Designing a minibinder for ribosome-binding factor A

The target is ribosome-binding factor A from Dethiosulfovibrionaceae.

Target sequence: MPRFRMGRINSQLQREISLILSREVRDEKLAEVIVTSVECSKDLKYAKVYYTTLREEGRAEVAKLLEKVSGYVRSSLGRVLSYRTVPELTFRFDDSEELAREMDRVLDRISAELPPEESEALEDASEESDD

Starting binder: DFEIQLEKLIEILEQRMKEFDRLVKRLRKVIKAPGEDNKEEIKKLKKMLKKLGPKNIKFIKDLAELME

Modelled complex:
Amino acid sequence: MPRFRMGRINSQLQREISLILSREVRDEKLAEVIVTSVECSKDLKYAKVYYTTLREEGRAEVAKLLEKVSGYVRSSLGRVLSYRTVPELTFRFDDSEELAREMDRVLDRISAELPPEESEALEDASEESDD
Amino acid sequence: DFEIQLEKLIEILEQRMKEFDRLVKRLRKVIKAPGEDNKEEIKKLKKMLKKLGPKNIKFIKDLAELME
């Protein structure tokens, strides 16, 4: 039972925070925020909210805006949740895309040291995934 | 209402799975021709893969919970 409860809490928070950011905050930049994950502590006091944006432009501004509105989002959660405690929210950018780019950069350095035939093989593999 | 957000999450999942598959294919080719100069770079790739893999798995699990 406890395992299902924490998963439901995280998914409920993800759902409600996503809706608040897109509908209640009424900011075009925050409307582009996509909440990708929520990790709530077992005592329900703290929640990490991972997010991304569709466009890379303005991500630093979005991060600052999210910090400014975190209290409002928490208050809005309190109105829709039946929890006794409403968690404090910390917004963290989801770095999955940047990690993938860092891996590509390391791979590029290795490929640059290989003979041209091996480098061409690497390029061919990356072009076949467009379906 | 949340269906729009769920559609965006599914699109992100598709992009992440495609990117992960592409990275794995690149990694496989590099591993086949390792040089001594590449040992530190391969070590970095291993650490990055240990971060990226679990993140993708967690994303899938969280998406499944949202679909309930």

Every structure and binding effect here comes from computation, with none measured at the bench.

What happens if the first step swaps R22K+L45E into the binder? Computed binding falls sharply, and no reliable complex emerges. In the first helix, R22 pairs with target D104; in the second, L45 rests against target M103, V106 and L107. Lysine keeps the positive charge while glutamate brings charge to a greasy patch, but their effects cannot be separated here.

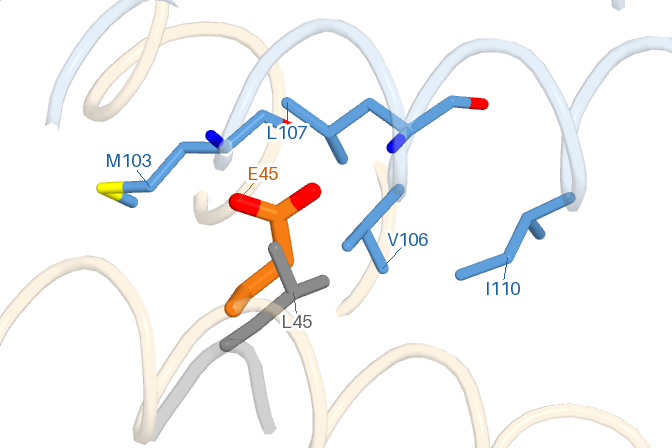
L45E beside target M103, V106, L107 and I110, with the old side chain gray, the new one orange and target residues blue. In every panel, a dashed line is a polar contact in that particular model; some don't hold up in repeat predictions, and the text doesn't count them.

How does the starting design take L9R+L45F+M48K? It underperforms badly in silico, with no dependable placement. Binder L9 lies on target I34 and T36, while L45 and M48 share target M103 and V106. Added charges and a bulky ring may disrupt these largely nonpolar contacts.

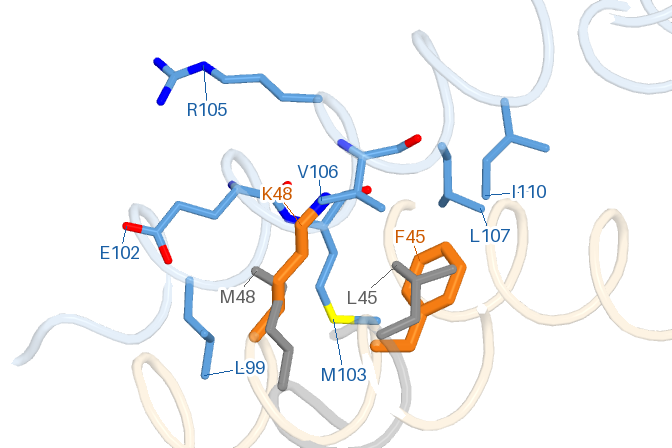
L45F+M48K near target L99, E102, M103, V106 and L107.

What about K44M+D62N, both in the second helix? Predicted binding is essentially unchanged. Methionine removes a positive charge near target R109 but only grazes it, and binder positions 58 and 62 lose their hydrogen bonds to target S37. Relief and loss may cancel, and the starting design stays.

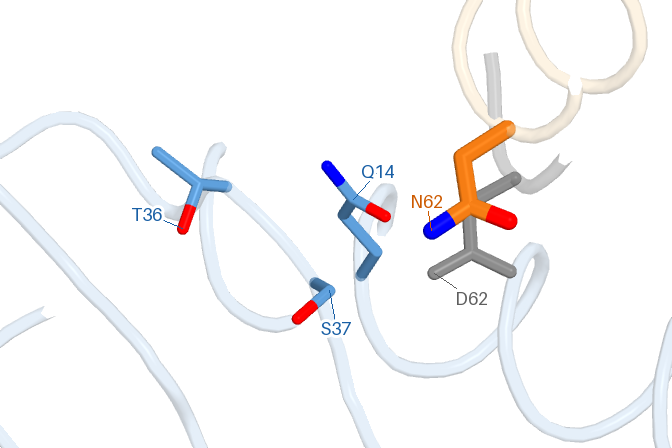
D62N with target Q14, T36 and S37.

Now try I12W+A33I in the first helix: what changes? Computed binding goes up. Binder I12 packed against target I34, whereas tryptophan spreads over target T36, T52, L54, D94 and S96 and hydrogen-bonds to E97. Isoleucine reaches target L114, where alanine had no lasting contact. The extra coverage plausibly outweighs a lost salt bridge from binder R16 to target D94. Both swaps carry forward in the best design so far.

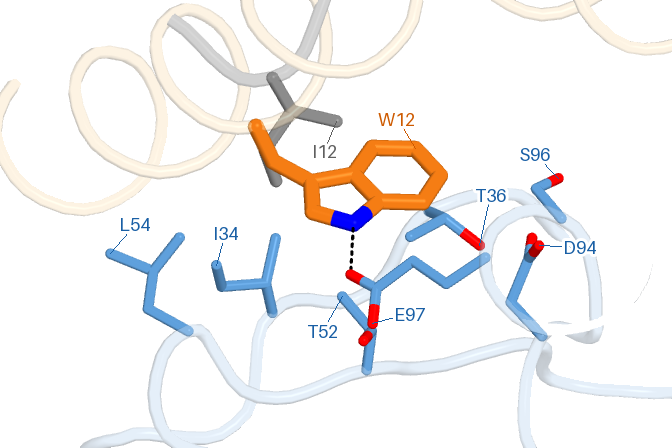
I12W among target I34, T36, T52, L54, D94, S96 and E97.

Where does N38F+D62N take that design? Predicted binding is greatly reduced, and the complex becomes uncertain. N38, in the binder's loop, lay against target I110, while D62 merely brushed target Q14 and S37. Those contacts do not explain the drop.

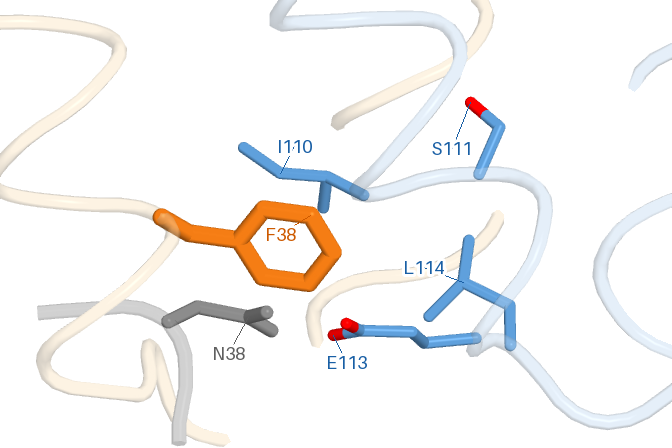
N38F near target I110, S111, E113 and L114.

And if the pair is K8T+D62N? Computed binding holds level, so neither swap is kept. In the first helix, threonine still touches target I34 but lacks lysine's hydrogen bond to the backbone of target A31. Binder N62 gains one to target Q14, perhaps an even trade.

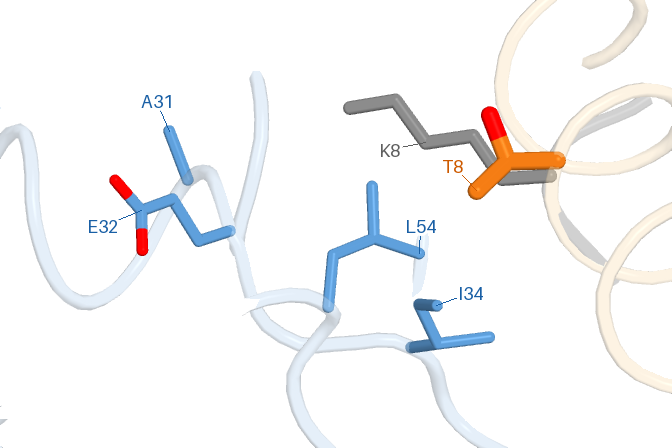
K8T with target A31, E32, I34 and L54.

What follows from K8V+E11I+E19I, trading first-helix charges for branched side chains? The variant falls far behind in silico and has no trustworthy pose. Valine cannot make K8's hydrogen bond to target A31, E11 only skimmed target L54, and E19 sat near the like charge of target D104. Removing that repulsion sounds attractive, but any benefit is hidden in this combination.

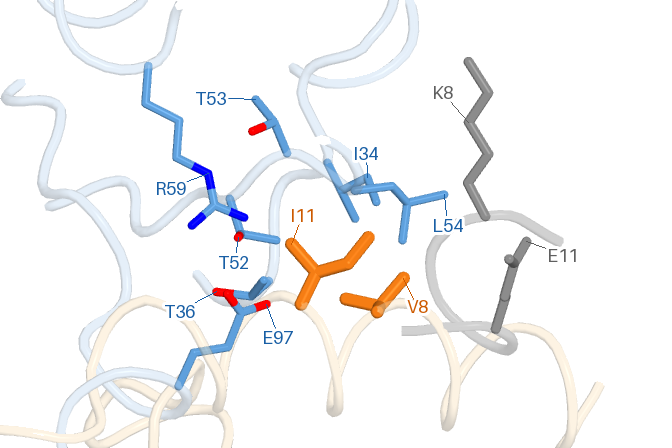
K8V+E11I near target I34, T36, T52, L54 and E97.

What does shortening side chains with R26V+L66A do? Computed binding drops steeply, leaving the arrangement unresolved. Binder R26 formed salt bridges with target D104 and D108 while lying along L107. Near the binder's end, L66 covered target S11, Q14 and R15. The shorter replacements probably cannot reach these partners.

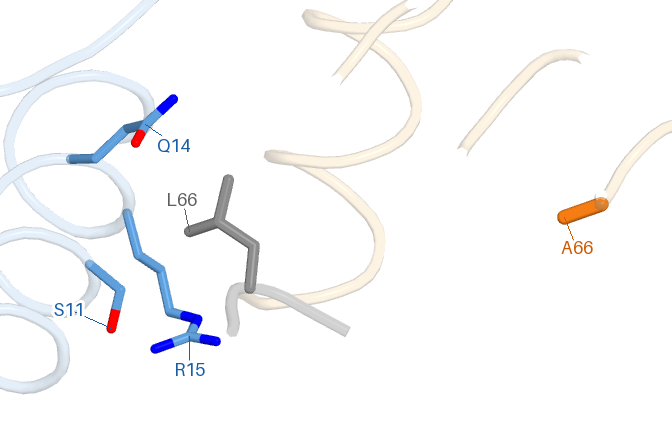
L66A beside target S11, Q14 and R15.

Next comes E11F+V30A+E65Y: how does it compare? Predicted binding is much reduced, despite new contacts from F11 to target L54 and from Y65 to target G7 and R8. Alanine largely gives up binder V30's packing on target L107 and I110, and binder W12 loses its hydrogen bond to target E97. Those losses may matter more than the added rings.

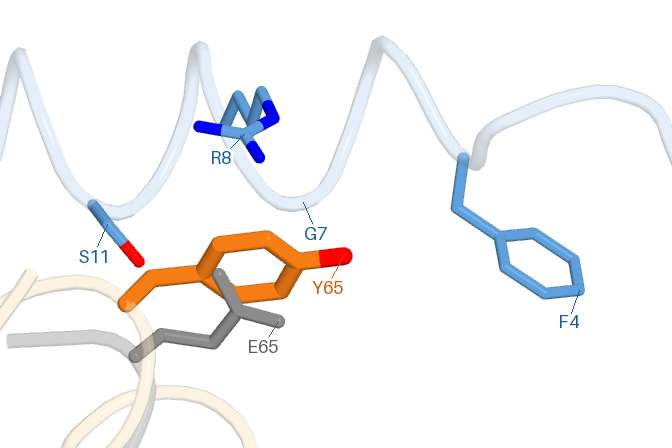
E65Y with target F4, G7, R8 and S11.

What comes of P34A+N38F+E41D, around the binder's loop? It outperforms the best design so far in silico and replaces it. Alanine meets target L114, where proline had no stable contact, and phenylalanine extends from target I110 to E113 and L114. The shorter D41 stays on target V106 and I110, shedding both a salt bridge to R109 and repulsion from E113. Fuller nonpolar coverage may explain the gain, but N38F's earlier showing suggests that its companions matter.

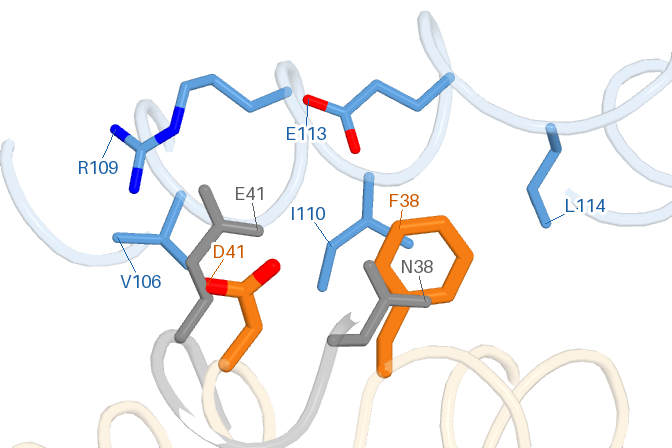
N38F+E41D against target V106, R109, I110, E113 and L114.

With those swaps in place, how does W12Y+L45V+E65A fare? Computed binding goes down. Tyrosine keeps the hydrogen bond to target E97 and touches L54, but loses tryptophan's packing on D94 and S96. Binder V45 keeps leucine's partners, and position 65 has little contact either way. Smaller side chains may fill the interface less well.

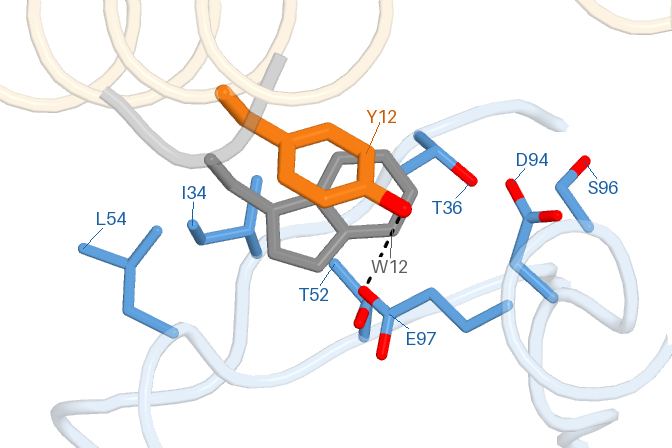
W12Y among target T36, T52, L54, D94, S96 and E97.

What is the effect of K29N+K50A? Predicted binding barely moves, and the step is not kept. Late in the first helix, asparagine touches target A125 just as lysine did, while binder position 50 has no persistent contact in either form. Neither charge appears essential.

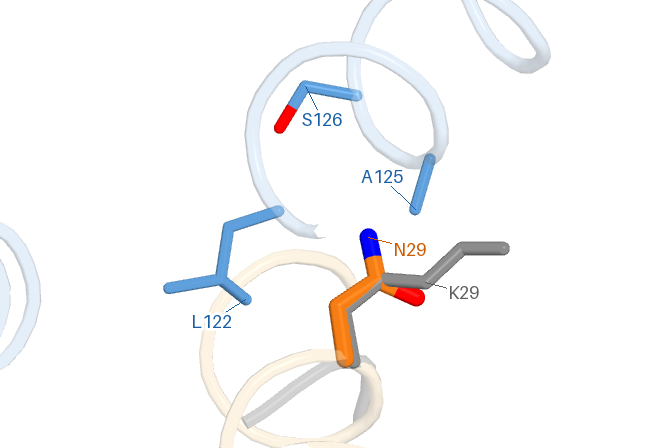
K29N near target L122, A125 and S126.

Suppose the second helix receives L45E+F59M+E65D: what then? The variant performs about equally in silico and is set aside. Glutamate keeps leucine's contacts with target M103, V106 and L107, perhaps through its methylene groups. Binder M59 still meets target T36, and D65 touches target S11. A charge at position 45 is therefore tolerated here, so it cannot simply be blamed for the first step's result.

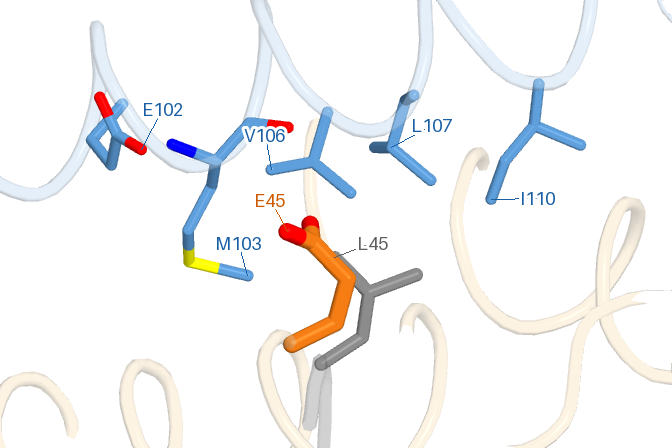
L45E with target E102, M103, V106, L107 and I110.

How about W12R+M48S+D62N? Computed binding plunges. Arginine makes a salt bridge to target E97, but sits near the positive target R59 and gives up tryptophan's packing on T36, D94 and S96. Binder S48 trades target E102 for L99, and N62 hydrogen-bonds to the backbone of target T36. The new polar links apparently cannot make up for the lost nonpolar bulk.

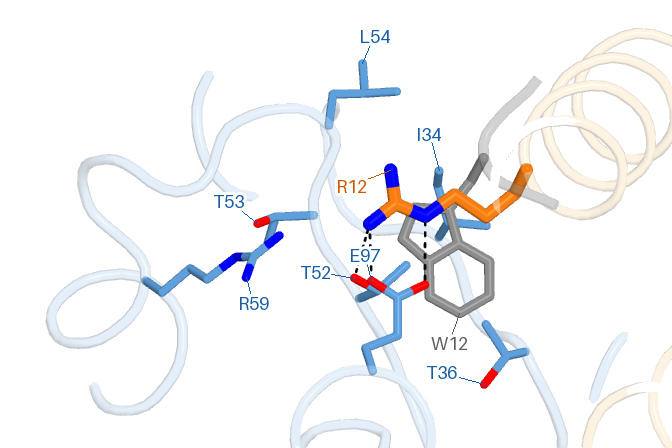
W12R near target T36, T52, R59 and E97.

What do methionines do in F2M+K55M? Predicted binding is reduced. At the binder's start, M2 keeps target R15 and L19 but loses S18. In the second helix, M55 retains only target S96, giving up lysine's salt bridges to D94 and D95 and its contact with L99. That acidic loop probably prefers a positive partner, though either swap could contribute.

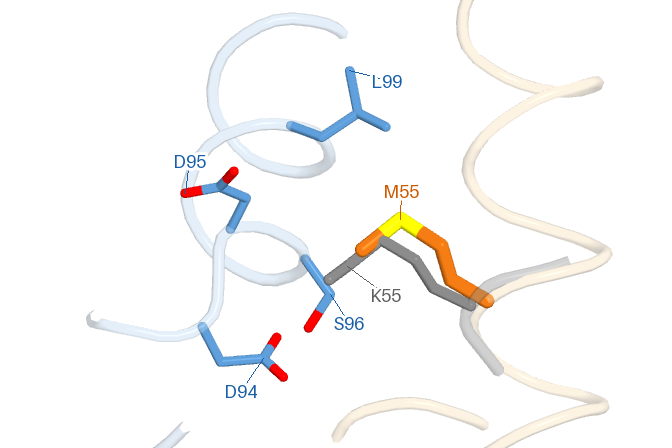
K55M with target D94, D95, S96 and L99.

Does L23I+L27M+L49V, nonpolar throughout, make a difference? It underperforms in silico. Binder I23 keeps target A100 and M103 and adds D104, and M27 meets target L107 more fully. However, V49 hardly reaches target M103, and binder L52 loses target L99. The shape of the packing seems to matter as well as its greasiness.

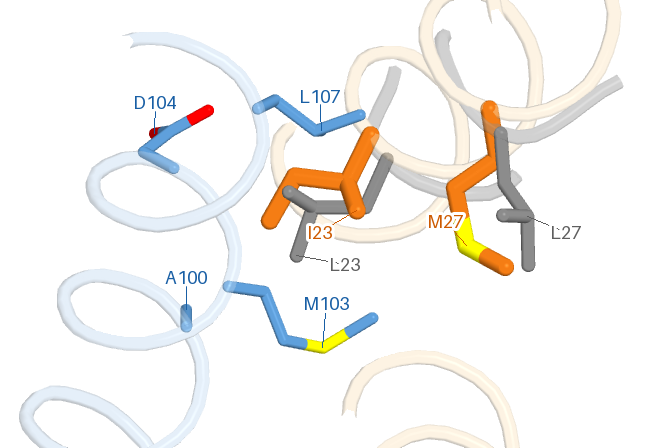
L23I+L27M beside target A100, M103, D104 and L107.

What becomes of the design with Q5R+R22T+L23P? Computed binding collapses, and no convincing pose remains. Binder Q5 hydrogen-bonded to target S22, R22 paired with target D104, and L23 covered target A100 and M103. Threonine removes the charge and proline tends to break helices, so several causes are plausible.

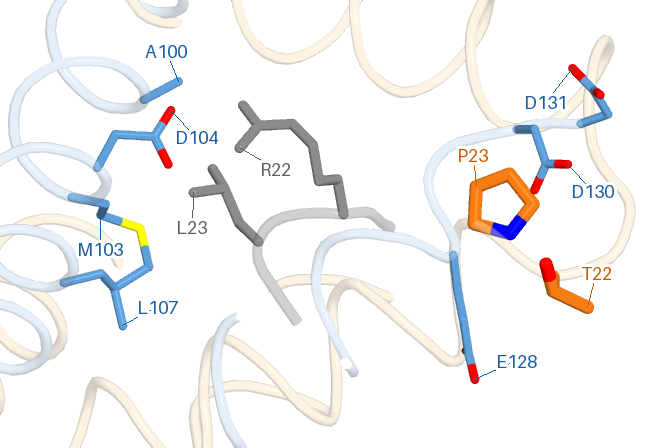
R22T+L23P near target A100, M103, D104 and L107.

How does Q5S+R26F turn out? Predicted binding is severely reduced, with the binder's position left in doubt. Serine may be too short for Q5's contacts with target S18 and S22, and phenylalanine cannot replace R26's salt bridges to target D104 and D108. Both steps that change R26 fare poorly, though neither isolates it.

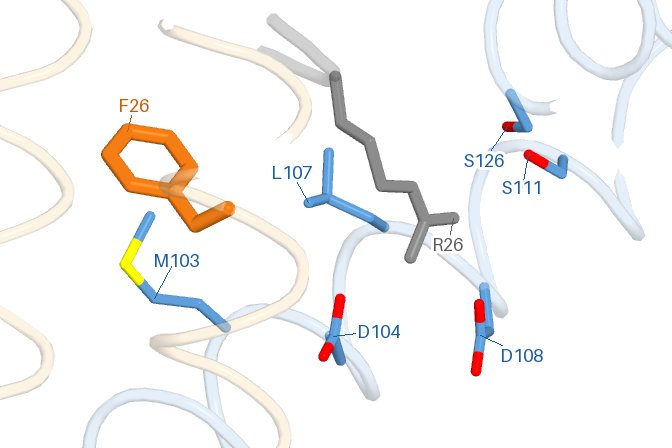
R26F near target M103, D104, L107 and D108.

And what of L27K+D62E? Computed binding goes far down, without a credible complex. Binder L27 only brushed target L107, and D62 only target Q14 and S37, so direct contacts explain little. Lysine might disturb the packing between the binder's own helices.

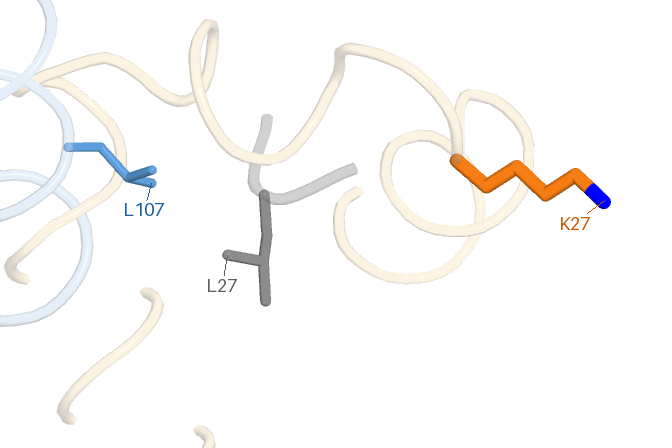
L27K beside target L107.

The best design overall carries I12W+A33I and P34A+N38F+E41D. It outperforms the start in silico and has a confidently predicted interface.

Final binder: DFEIQLEKLIEWLEQRMKEFDRLVKRLRKVIKIAGEDFKEDIKKLKKMLKKLGPKNIKFIKDLAELME

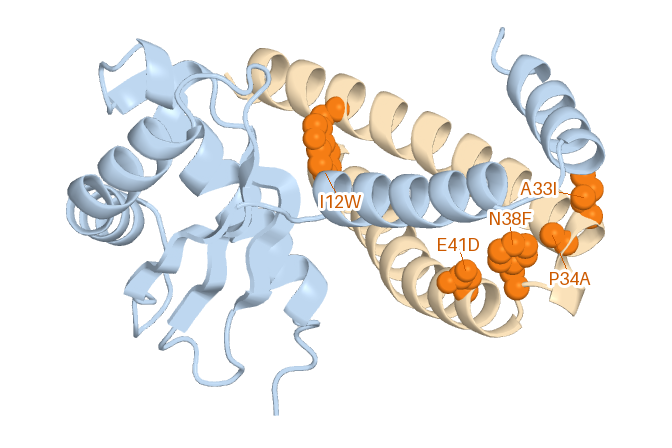
The whole final complex, with the target pale blue, the binder pale orange and side chains that differ from the start as orange spheres.

What, then, does this target want? The predictions favor nonpolar coverage of its helical surface: binder L23, V30, L45, M48, L49 and L52 along target L99 to I110, with I33, A34 and F38 extending over target I110 to L122. They favor a large aromatic at binder position 12 that covers target T36 and T52 and hydrogen-bonds to E97, as tryptophan does. Toward the binder's ends, F2, Q5 and L66 supply packing and hydrogen bonding along target S11 to S22.

Long positive side chains suit the acidic patches, with binder R22 and R26 facing target D104 and D108, and binder K55 facing target D94 and D95. The predictions argue against removing those charges, shrinking the packing residues, placing proline mid-helix or charging position 27, while binder positions 29, 44 and 50 look permissive. Since every step combines swaps, each of these preferences remains an inference.